# Side-chain substitutions in a minibinder for a WYL domain-containing protein

Our target is a WYL domain-containing protein from the Terrabacteria group.

Target sequence: MSDPKVELARQVFKALWEAGPQGLDRDALAHALGVGDREMREAVELCAKLSARPSVAGAKPEVVGFDPMTRRYHIANSPEQADRIMAYALSYIRSSLERVLAYREARTLRWGDSEMPQTIQQALFEAENSMRRWR

Starting binder: NAKKALKDYEEFKKTPEYEKAKKELKKIIKELKKENGTVSLAEVLVSLYQETGFGGSLSPKMQSFIFAIAFDLLYVRDV

Predicted starting complex, target first:
């Protein structure tokens, strides 16, 4: 069945495809899609997930995302550009995990660990392990 | 405008032109994989343009439909 989010992801890919190696800045991509910045970023995320893992064996995967060097969105044209896109995405994840771990620390100092839901405790444990593996 | 594009594509999927294009794109994907071991979206679209009447003067809307089918065949799981 068709999905509006998949349609936006297709439009992301098409716009970046047509733009070629120079890609599109944030405003140009959002304009091409006819959506706001948040919806554009969500569409890029889905586009990246779909194109990185093709549904057909032998289909060439793509790395789609933001390159902080160009300040534009691209379908990566080189392994170096793919690495910059990946590193940028990782830096965002690390920032978010650092914030969540700060929340846990503040929660512990203020109210202790009692009554913390097990699902949150497990997620915090996994987040901390991920941070250690990346450093 | 994603809502209009999606609606137009869903209507196109009901037409014989959709089935013809989908069948041709599937054939091209299979042939390229057999010949090269891999297949890219660029190779699929170029091959379709060269092999069929789709390589003539296509409207922007039809070009968008063809792109959507090729994208779906390569990247979207059909469940």
């Amino acid at each position: 069945m068709s999905d509006p989010k998949v349609e936006l992801a297709r439009q992301v890919f098409k716009a970046l495809w047509e733009a070629g190696p120079q890609g599109l800045d944030r405003d140009a991509l959002a304009h091409a899609l006819g959506v706001g910045d948040r919806e554009m970023r969500e569409a890029v995320e889905l586009c990246a997930k779909l194109s990185a893992r093709p549904s057909v064996a032998g289909a060439k995967p793509e790395v789609v995302g933001f390159d902080p060097m160009t300040r534009r969105y691209h379908i990566a044209n080189s392994p170096e550009q793919a690495d910059r896109i990946m590193a940028y995405a990782l830096s965002y994840i690390r920032s978010s995990l650092e914030r969540v771990l700060a929340y846990r620390e503040a929660r512990t100092l203020r109210w202790g660990d009692s009554e913390m839901p097990q699902t949150i405790q497990q997620a915090l444990f996994e987040a901390e392990n991920s941070m250690r593996r990346w450093r | 405008n994603a809502k209009k594009a999606l609606k137009d594509y869903e209507e196109f999927k009901k037409t014989p032109e959709y089935e013809k294009a989908k069948k041709e794109l599937k054939k091209i994907i299979k042939e390229l994989k057999k010949e090269n071991g891999t297949v890219s979206l660029a190779e699929v679209l170029v091959s379709l343009y060269q092999e069929t009447g789709f390589g003539g003067s296509l409207s922007p809307k039809m070009q968008s439909f063809i792109f959507a089918i090729a994208f779906d065949l390569l990247y979207v799981r059909d469940v």

Every structure and binding effect we discuss is computed rather than measured.

## V39I+F71Y+D72Y

We begin with V39I+F71Y+D72Y, which is expected to be a much weaker binder than the start, our working design. Originally, the binder's loop residue Val39 forms backbone hydrogen bonds with target Gly58 and Lys60. On binder helix 4, Phe71 lies against target Arg10, Phe13 and Leu50, while Asp72 makes a salt bridge to that arginine. Losing the charge may hurt, but the candidate cannot be placed reliably on the target.

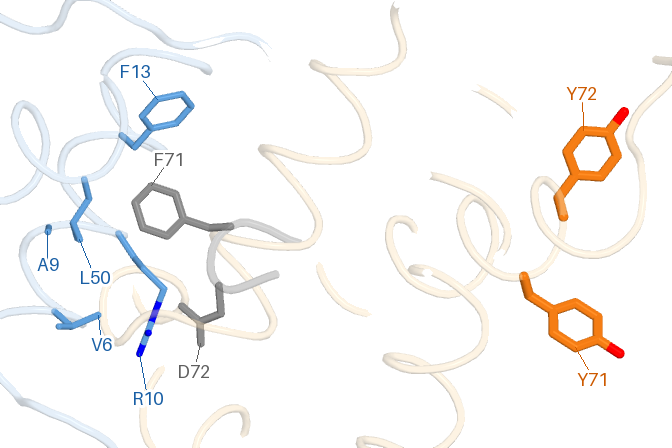
F71Y+D72Y laid onto the working design's pose, with old side chains gray, new ones orange, and target residues including Arg10, Phe13 and Leu50 blue. In every panel, a dashed line is a polar contact in that particular model; a bond that most other predictions lack is treated as absent in the text.

## F67L+F71Y+L74K

F67L+F71Y+L74K is also predicted to bind far more weakly. In the working design, helix 4 sets Phe67 against target Phe13, Lys14 and Trp17, and binder Leu74 hydrogen-bonds through its backbone to target Ser55. Leucine might cover that aromatic patch less well than phenylalanine, though we have no trustworthy complex to check.

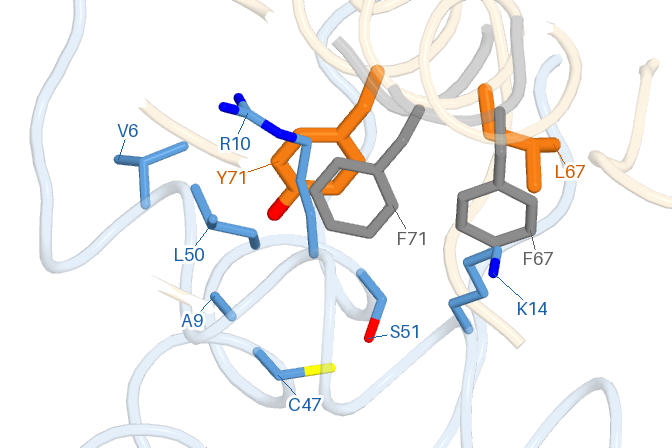
F67L+F71Y overlaid on the working design's pose, near target Arg10, Lys14 and Leu50.

## Y9F+T38S+A68V

With Y9F+T38S+A68V, we expect a weaker binder. Binder position 9, on helix 1, loses its hydroxyl and most of its contact with target Arg10. The binder's Ser38 still meets target Lys60, and its Val68 still meets Arg10. Elsewhere, binder Phe71 and Tyr75 lose target Leu50 and Phe13, respectively, so these conservative substitutions may together loosen the hydrophobic packing.

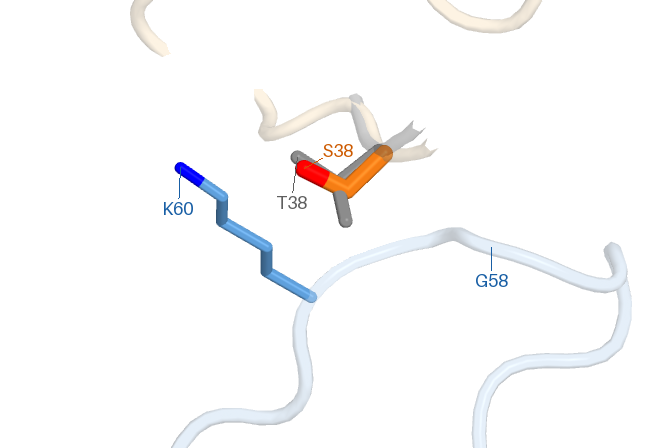
T38S beside target Gly58 and Lys60.

## F67A+D72E+V76I

The prediction for F67A+D72E+V76I is a much weaker binder, with no dependable binding geometry. The binder keeps its charge at 72, and its loop residue Val76 only grazes the target to begin with. That makes the missing ring at 67 a reasonable suspect, although it is not tested alone.

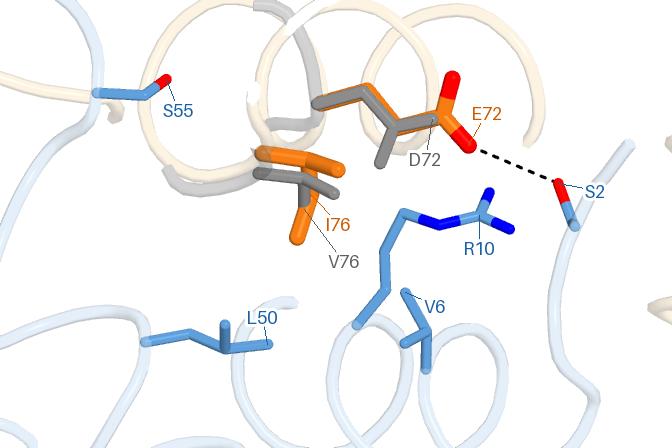
V76I+D72E with target Val6, Arg10, Leu50 and Ser55.

## A5D+S40W+L73V

A5D+S40W+L73V is expected to bind much more weakly. Beforehand, binder Ala5 sits against target Glu7, binder Ser40 meets target Lys60, and binder Leu73 brushes target Ser55 and Val56. Aspartate could repel the glutamate, and tryptophan could crowd the binder's loop, but the candidate's placement is too uncertain to tell.

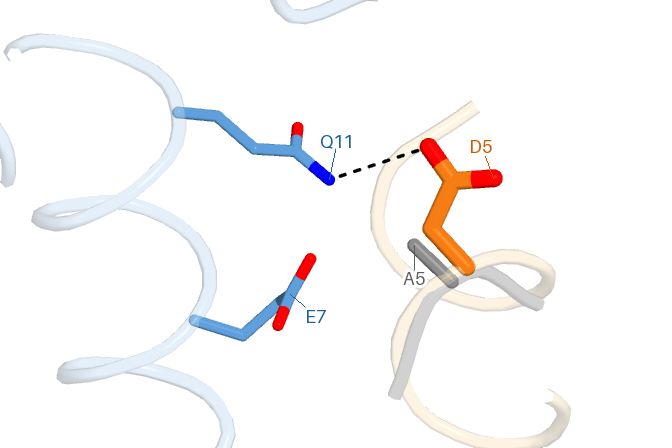
A5D near target Glu7 and Gln11.

## L6N+S40T+Q63R

Next, L6N+S40T+Q63R gives a weaker predicted binder. On helix 1, Asn6 keeps leucine's contacts with target Pro4 and Glu7 and adds hydrogen bonds to target Ser2. Binder Thr40 stays against target Lys60, and binder position 63 has no lasting contact either way. These contacts do not explain the decline.

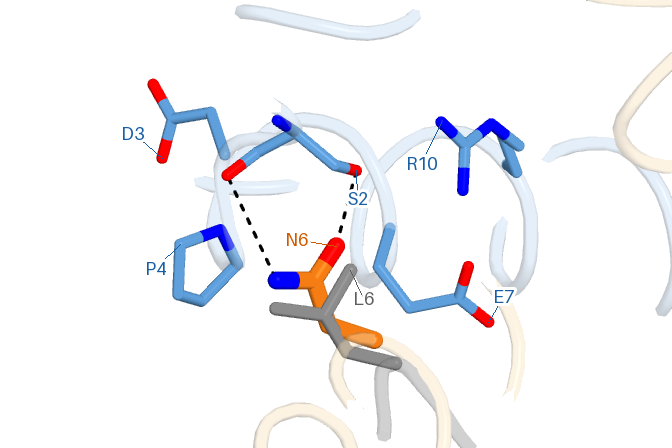
L6N among target Ser2, Pro4, Glu7 and Arg10.

## N1S+S64Y+D72Q

We also expect a weaker binder from N1S+S64Y+D72Q. The binder's first residue stays peripheral, while its Tyr64 reaches target Glu7, Gln11 and Lys14, hydrogen-bonding to the glutamate. Binder Gln72, however, holds target Arg10 with a hydrogen bond in place of the salt bridge. The lost charge pairing may outweigh the added contact.

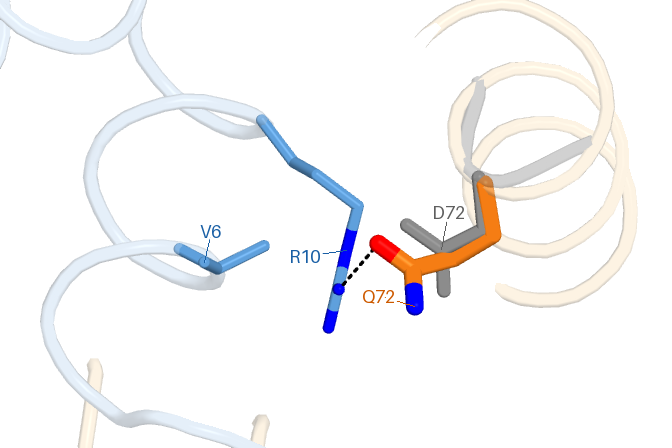
D72Q beside target Val6 and Arg10.

## L74N+Y75L+V76I

L74N+Y75L+V76I is modelled as a far weaker binder. At the end of the working design's helix 4, Tyr75 nestles among target Phe13, Leu50, Ser51 and Pro54 and hydrogen-bonds to the backbone of target Lys60. Leucine may fill that space poorly, but no reliable complex emerges to show it.

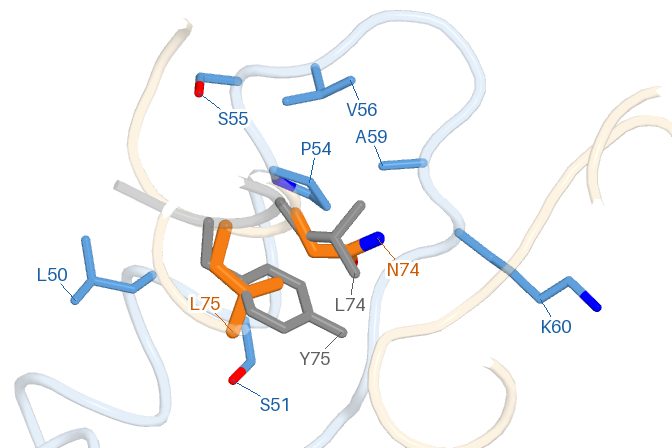
Y75L+L74N with target Leu50, Pro54, Ser55 and Lys60.

## L6N+F71W+D72E

L6N+F71W+D72E is expected to be a stronger binder, and it replaces the start as the working design. Binder Trp71 presents a larger ring system to the same target residues, Arg10, Phe13 and Leu50, plausibly filling the site better. Binder Glu72 preserves the salt bridge with a longer side chain. Binder Asn6 leaves target Pro4 and hydrogen-bonds to Arg10 and Gln11.

Notice that L6N and D72E have each appeared in losing candidates. That points toward the tryptophan, though the gain could depend on the combination.

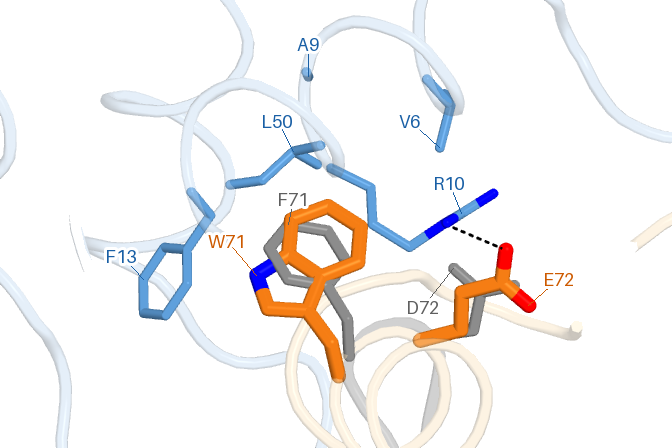
F71W+D72E with target Ala9, Arg10, Phe13 and Leu50.

## S64D+A68Y+Y75F

Adding S64D+A68Y+Y75F yields a stronger predicted binder, so we carry these into the working design too. Along helix 4, Asp64 turns serine's hydrogen bond with target Lys14 into a salt bridge, despite the like charge of target Glu18 nearby. Where alanine meets only target Arg10, binder Tyr68 also covers Gln11 and Lys14 and hydrogen-bonds to the glutamine. Binder Phe75 gives up the hydrogen bond to target Lys60 but stays against Leu50, Ser51 and Pro54. We cannot divide the credit among them.

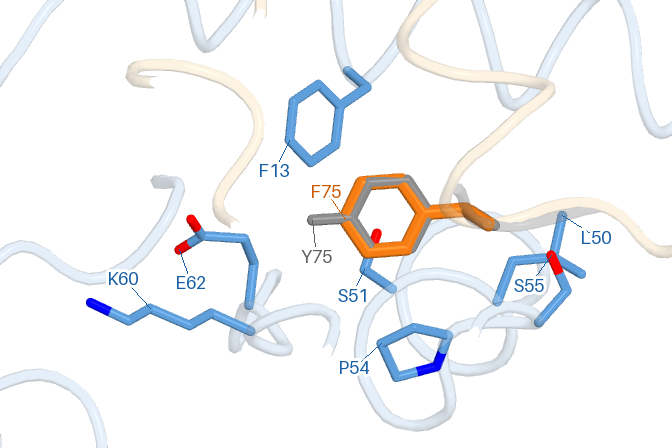
Y75F near target Leu50, Ser51, Pro54 and Lys60.

## E43Q+S47E+Q63K

For E43Q+S47E+Q63K, predicted binding is about unchanged, and we keep the working design. Binder Glu43, on helix 3, only skims target Lys60, and none of the replacements engages the target steadily. These charge changes probably lie too far outside the interface to matter.

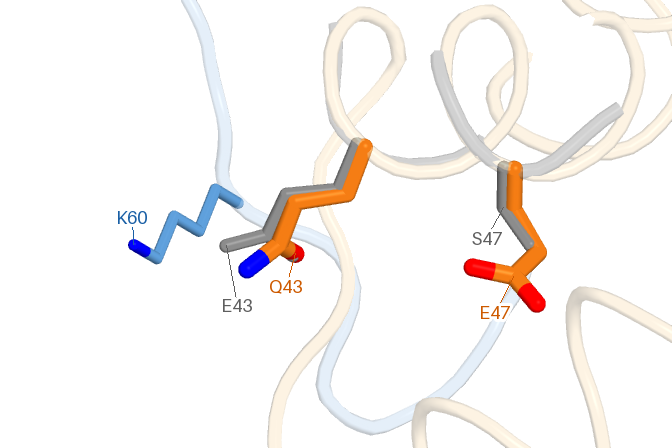
E43Q+S47E with target Lys60.

## L41F+A42W+W71Y

A much weaker binder is expected from L41F+A42W+W71Y. The enlarged helix 3 residues keep their partners, target Phe13 and Trp17 for position 41 and Trp17 for position 42, so the bulk reaches nothing new. Binder Tyr71 hydrogen-bonds to target Ser51 but loses tryptophan's contacts with Ala9 and Leu50. Poorer nonpolar packing there, crowding at helix 3, or both could be responsible.

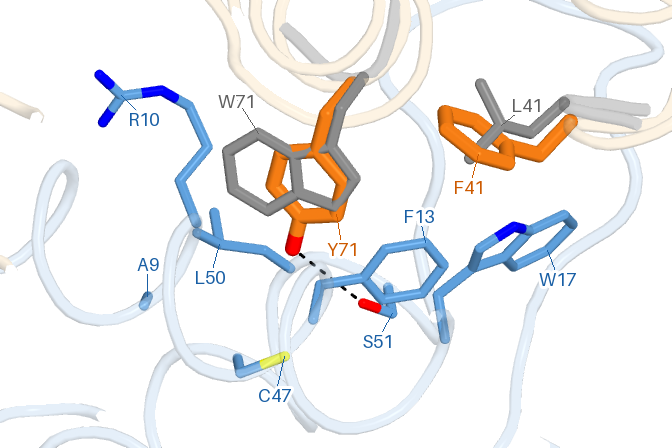
W71Y+L41F among target Ala9, Phe13, Trp17, Leu50 and Ser51.

## N6F+Y68A+E72D

N6F+Y68A+E72D is expected to bind about as well as the working design, which stays in place. Binder Phe6 trades hydrogen bonds for packing against target Ser2 and Pro4. Binder Ala68 retains only target Arg10, and binder Asp72 keeps the salt bridge. Either the tyrosine at 68 contributes less than its contacts suggest, or the other substitutions compensate.

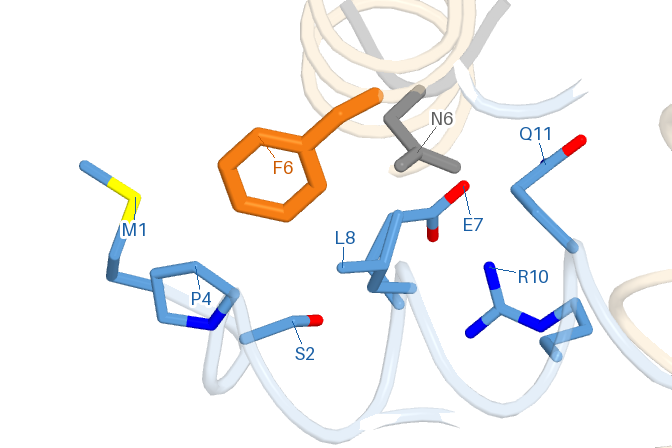
N6F near target Ser2, Pro4, Glu7 and Gln11.

## A5S+E72Y+L74E

With A5S+E72Y+L74E, predicted binding falls sharply, and the candidate has no credible position on the target. Binder Ala5 is marginal in the working design, and binder Leu74 holds target Ser55 through backbone atoms that glutamate also has. The clearest chemical loss is therefore the acid facing target Arg10, though the others may contribute.

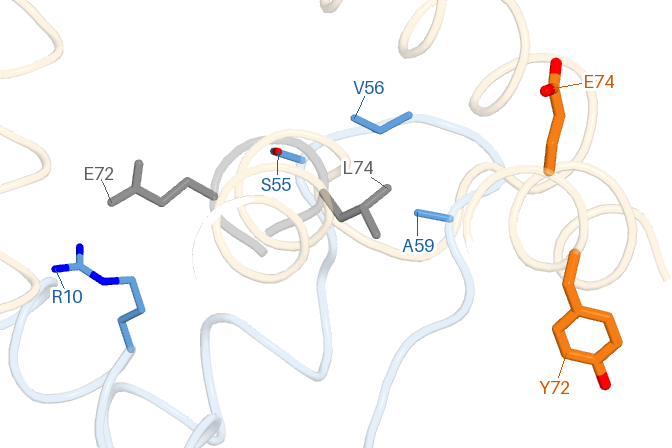
L74E+E72Y superimposed on the working design's pose, with target Arg10, Ser55 and Val56.

## N6L+Y68A+W71F

N6L+Y68A+W71F restores three starting residues and is expected to be a much weaker binder. Binder positions 6 and 68 lose their hydrogen bonds, binder Phe71 no longer reaches target Ala9, and helix 1 loses contacts at Ala2 and Tyr9. We have seen changes at 6 and 68 tolerated with Trp71 present, so the smaller ring is the leading suspect. The comparison is imperfect, because those candidates also differ at 6 and 72.

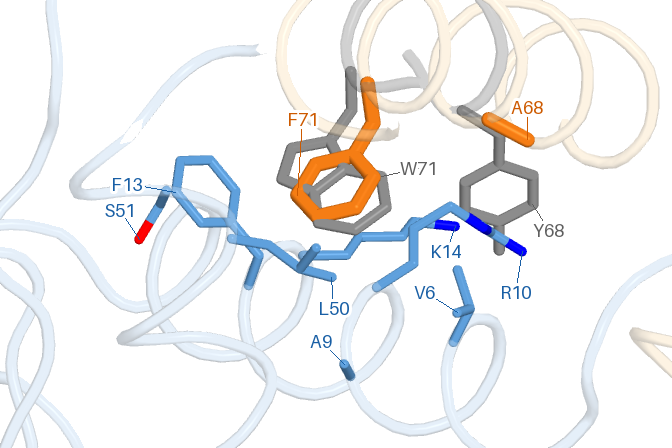
W71F+Y68A with target Ala9, Arg10, Phe13, Lys14 and Leu50.

## L41D+E72R+F75G

We expect L41D+E72R+F75G to bind far more weakly. Without a reliable complex, we reason from the old contacts. Binder Asp41 would put a charge against target Phe13 and Trp17, and binder Arg72 would face the positive target Arg10. Binder Gly75 removes the ring beside target Leu50 and Pro54 and may loosen helix 4.

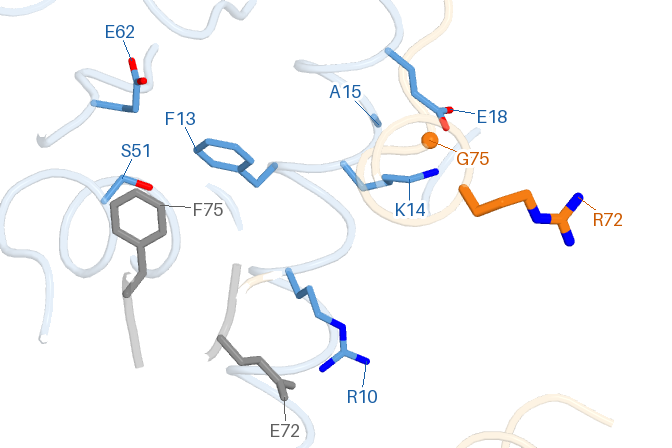
F75G+E72R laid onto the working design's pose, with target Arg10, Phe13 and Ser51.

## A2Y+E72Y+R77Q

A2Y+E72Y+R77Q comes out as a much weaker predicted binder. On helix 1, Tyr2 adds target Ala32 to alanine's partners, Gln11 and Leu33, while the binder's loop position 77 remains peripheral. Binder Tyr72 has no steady hold on the target, and binder Asn6 and Tyr68 lose some contacts too. This again suggests that the salt bridge to target Arg10 matters.

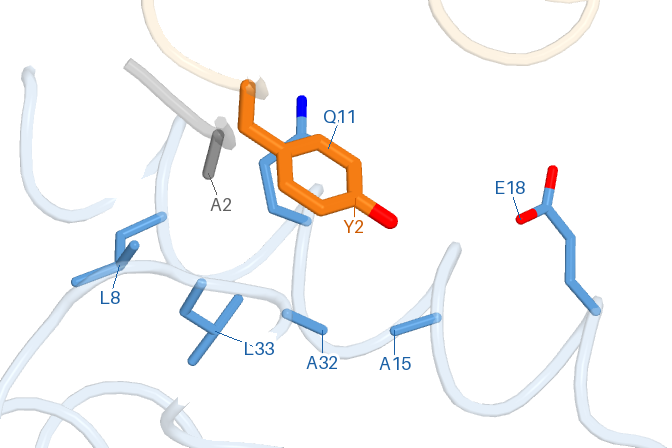
A2Y beside target Gln11, Ala32 and Leu33.

## What the target asks of a binder

Our best design combines L6N+F71W+D72E with S64D+A68Y+Y75F. Its interface is modelled with confidence, and it is expected to be a much stronger binder than the start.

Final sequence: NAKKANKDYEEFKKTPEYEKAKKELKKIIKELKKENGTVSLAEVLVSLYQETGFGGSLSPKMQDFIFYIAWELLFVRDV

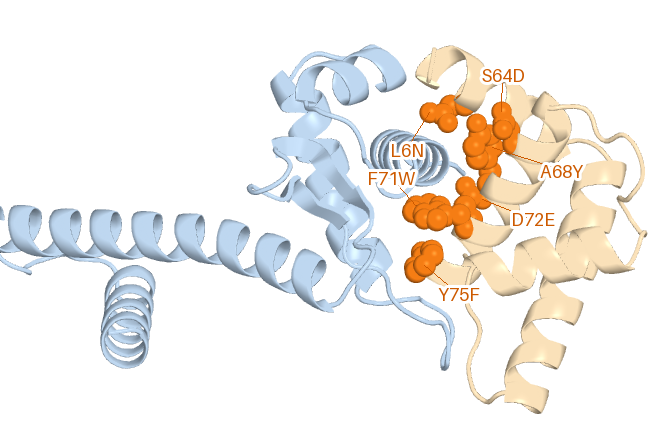
The whole final complex, with the target pale blue, the binder pale orange, and side chains that differ from the start as orange spheres.

The predictions favor an aromatic face on binder helix 4: Phe67 against target Phe13 and Trp17, Trp71 among target Ala9, Arg10, Phe13 and Leu50, and phenylalanine or tyrosine at 75 beside target Leu50 and Pro54. They also favor aspartate or glutamate at 72 to pair with target Arg10.

In support, binder Asp64 pairs with target Lys14, and the binder's modest nonpolar Leu41 and Ala42 meet target Trp17. Backbone hydrogen bonds from binder Val39 and Leu74 hold the target loop between Ser55 and Lys60. Binder positions 6 and 68 appear more adaptable, as do the outlying 43, 47 and 63.

The predictions argue against removing the acid at 72, placing tyrosine at 71, stripping the rings from 67 or 75, and adding charge at 41 or bulk at 41 and 42. Since the substitutions always come in groups, each of these preferences remains an inference.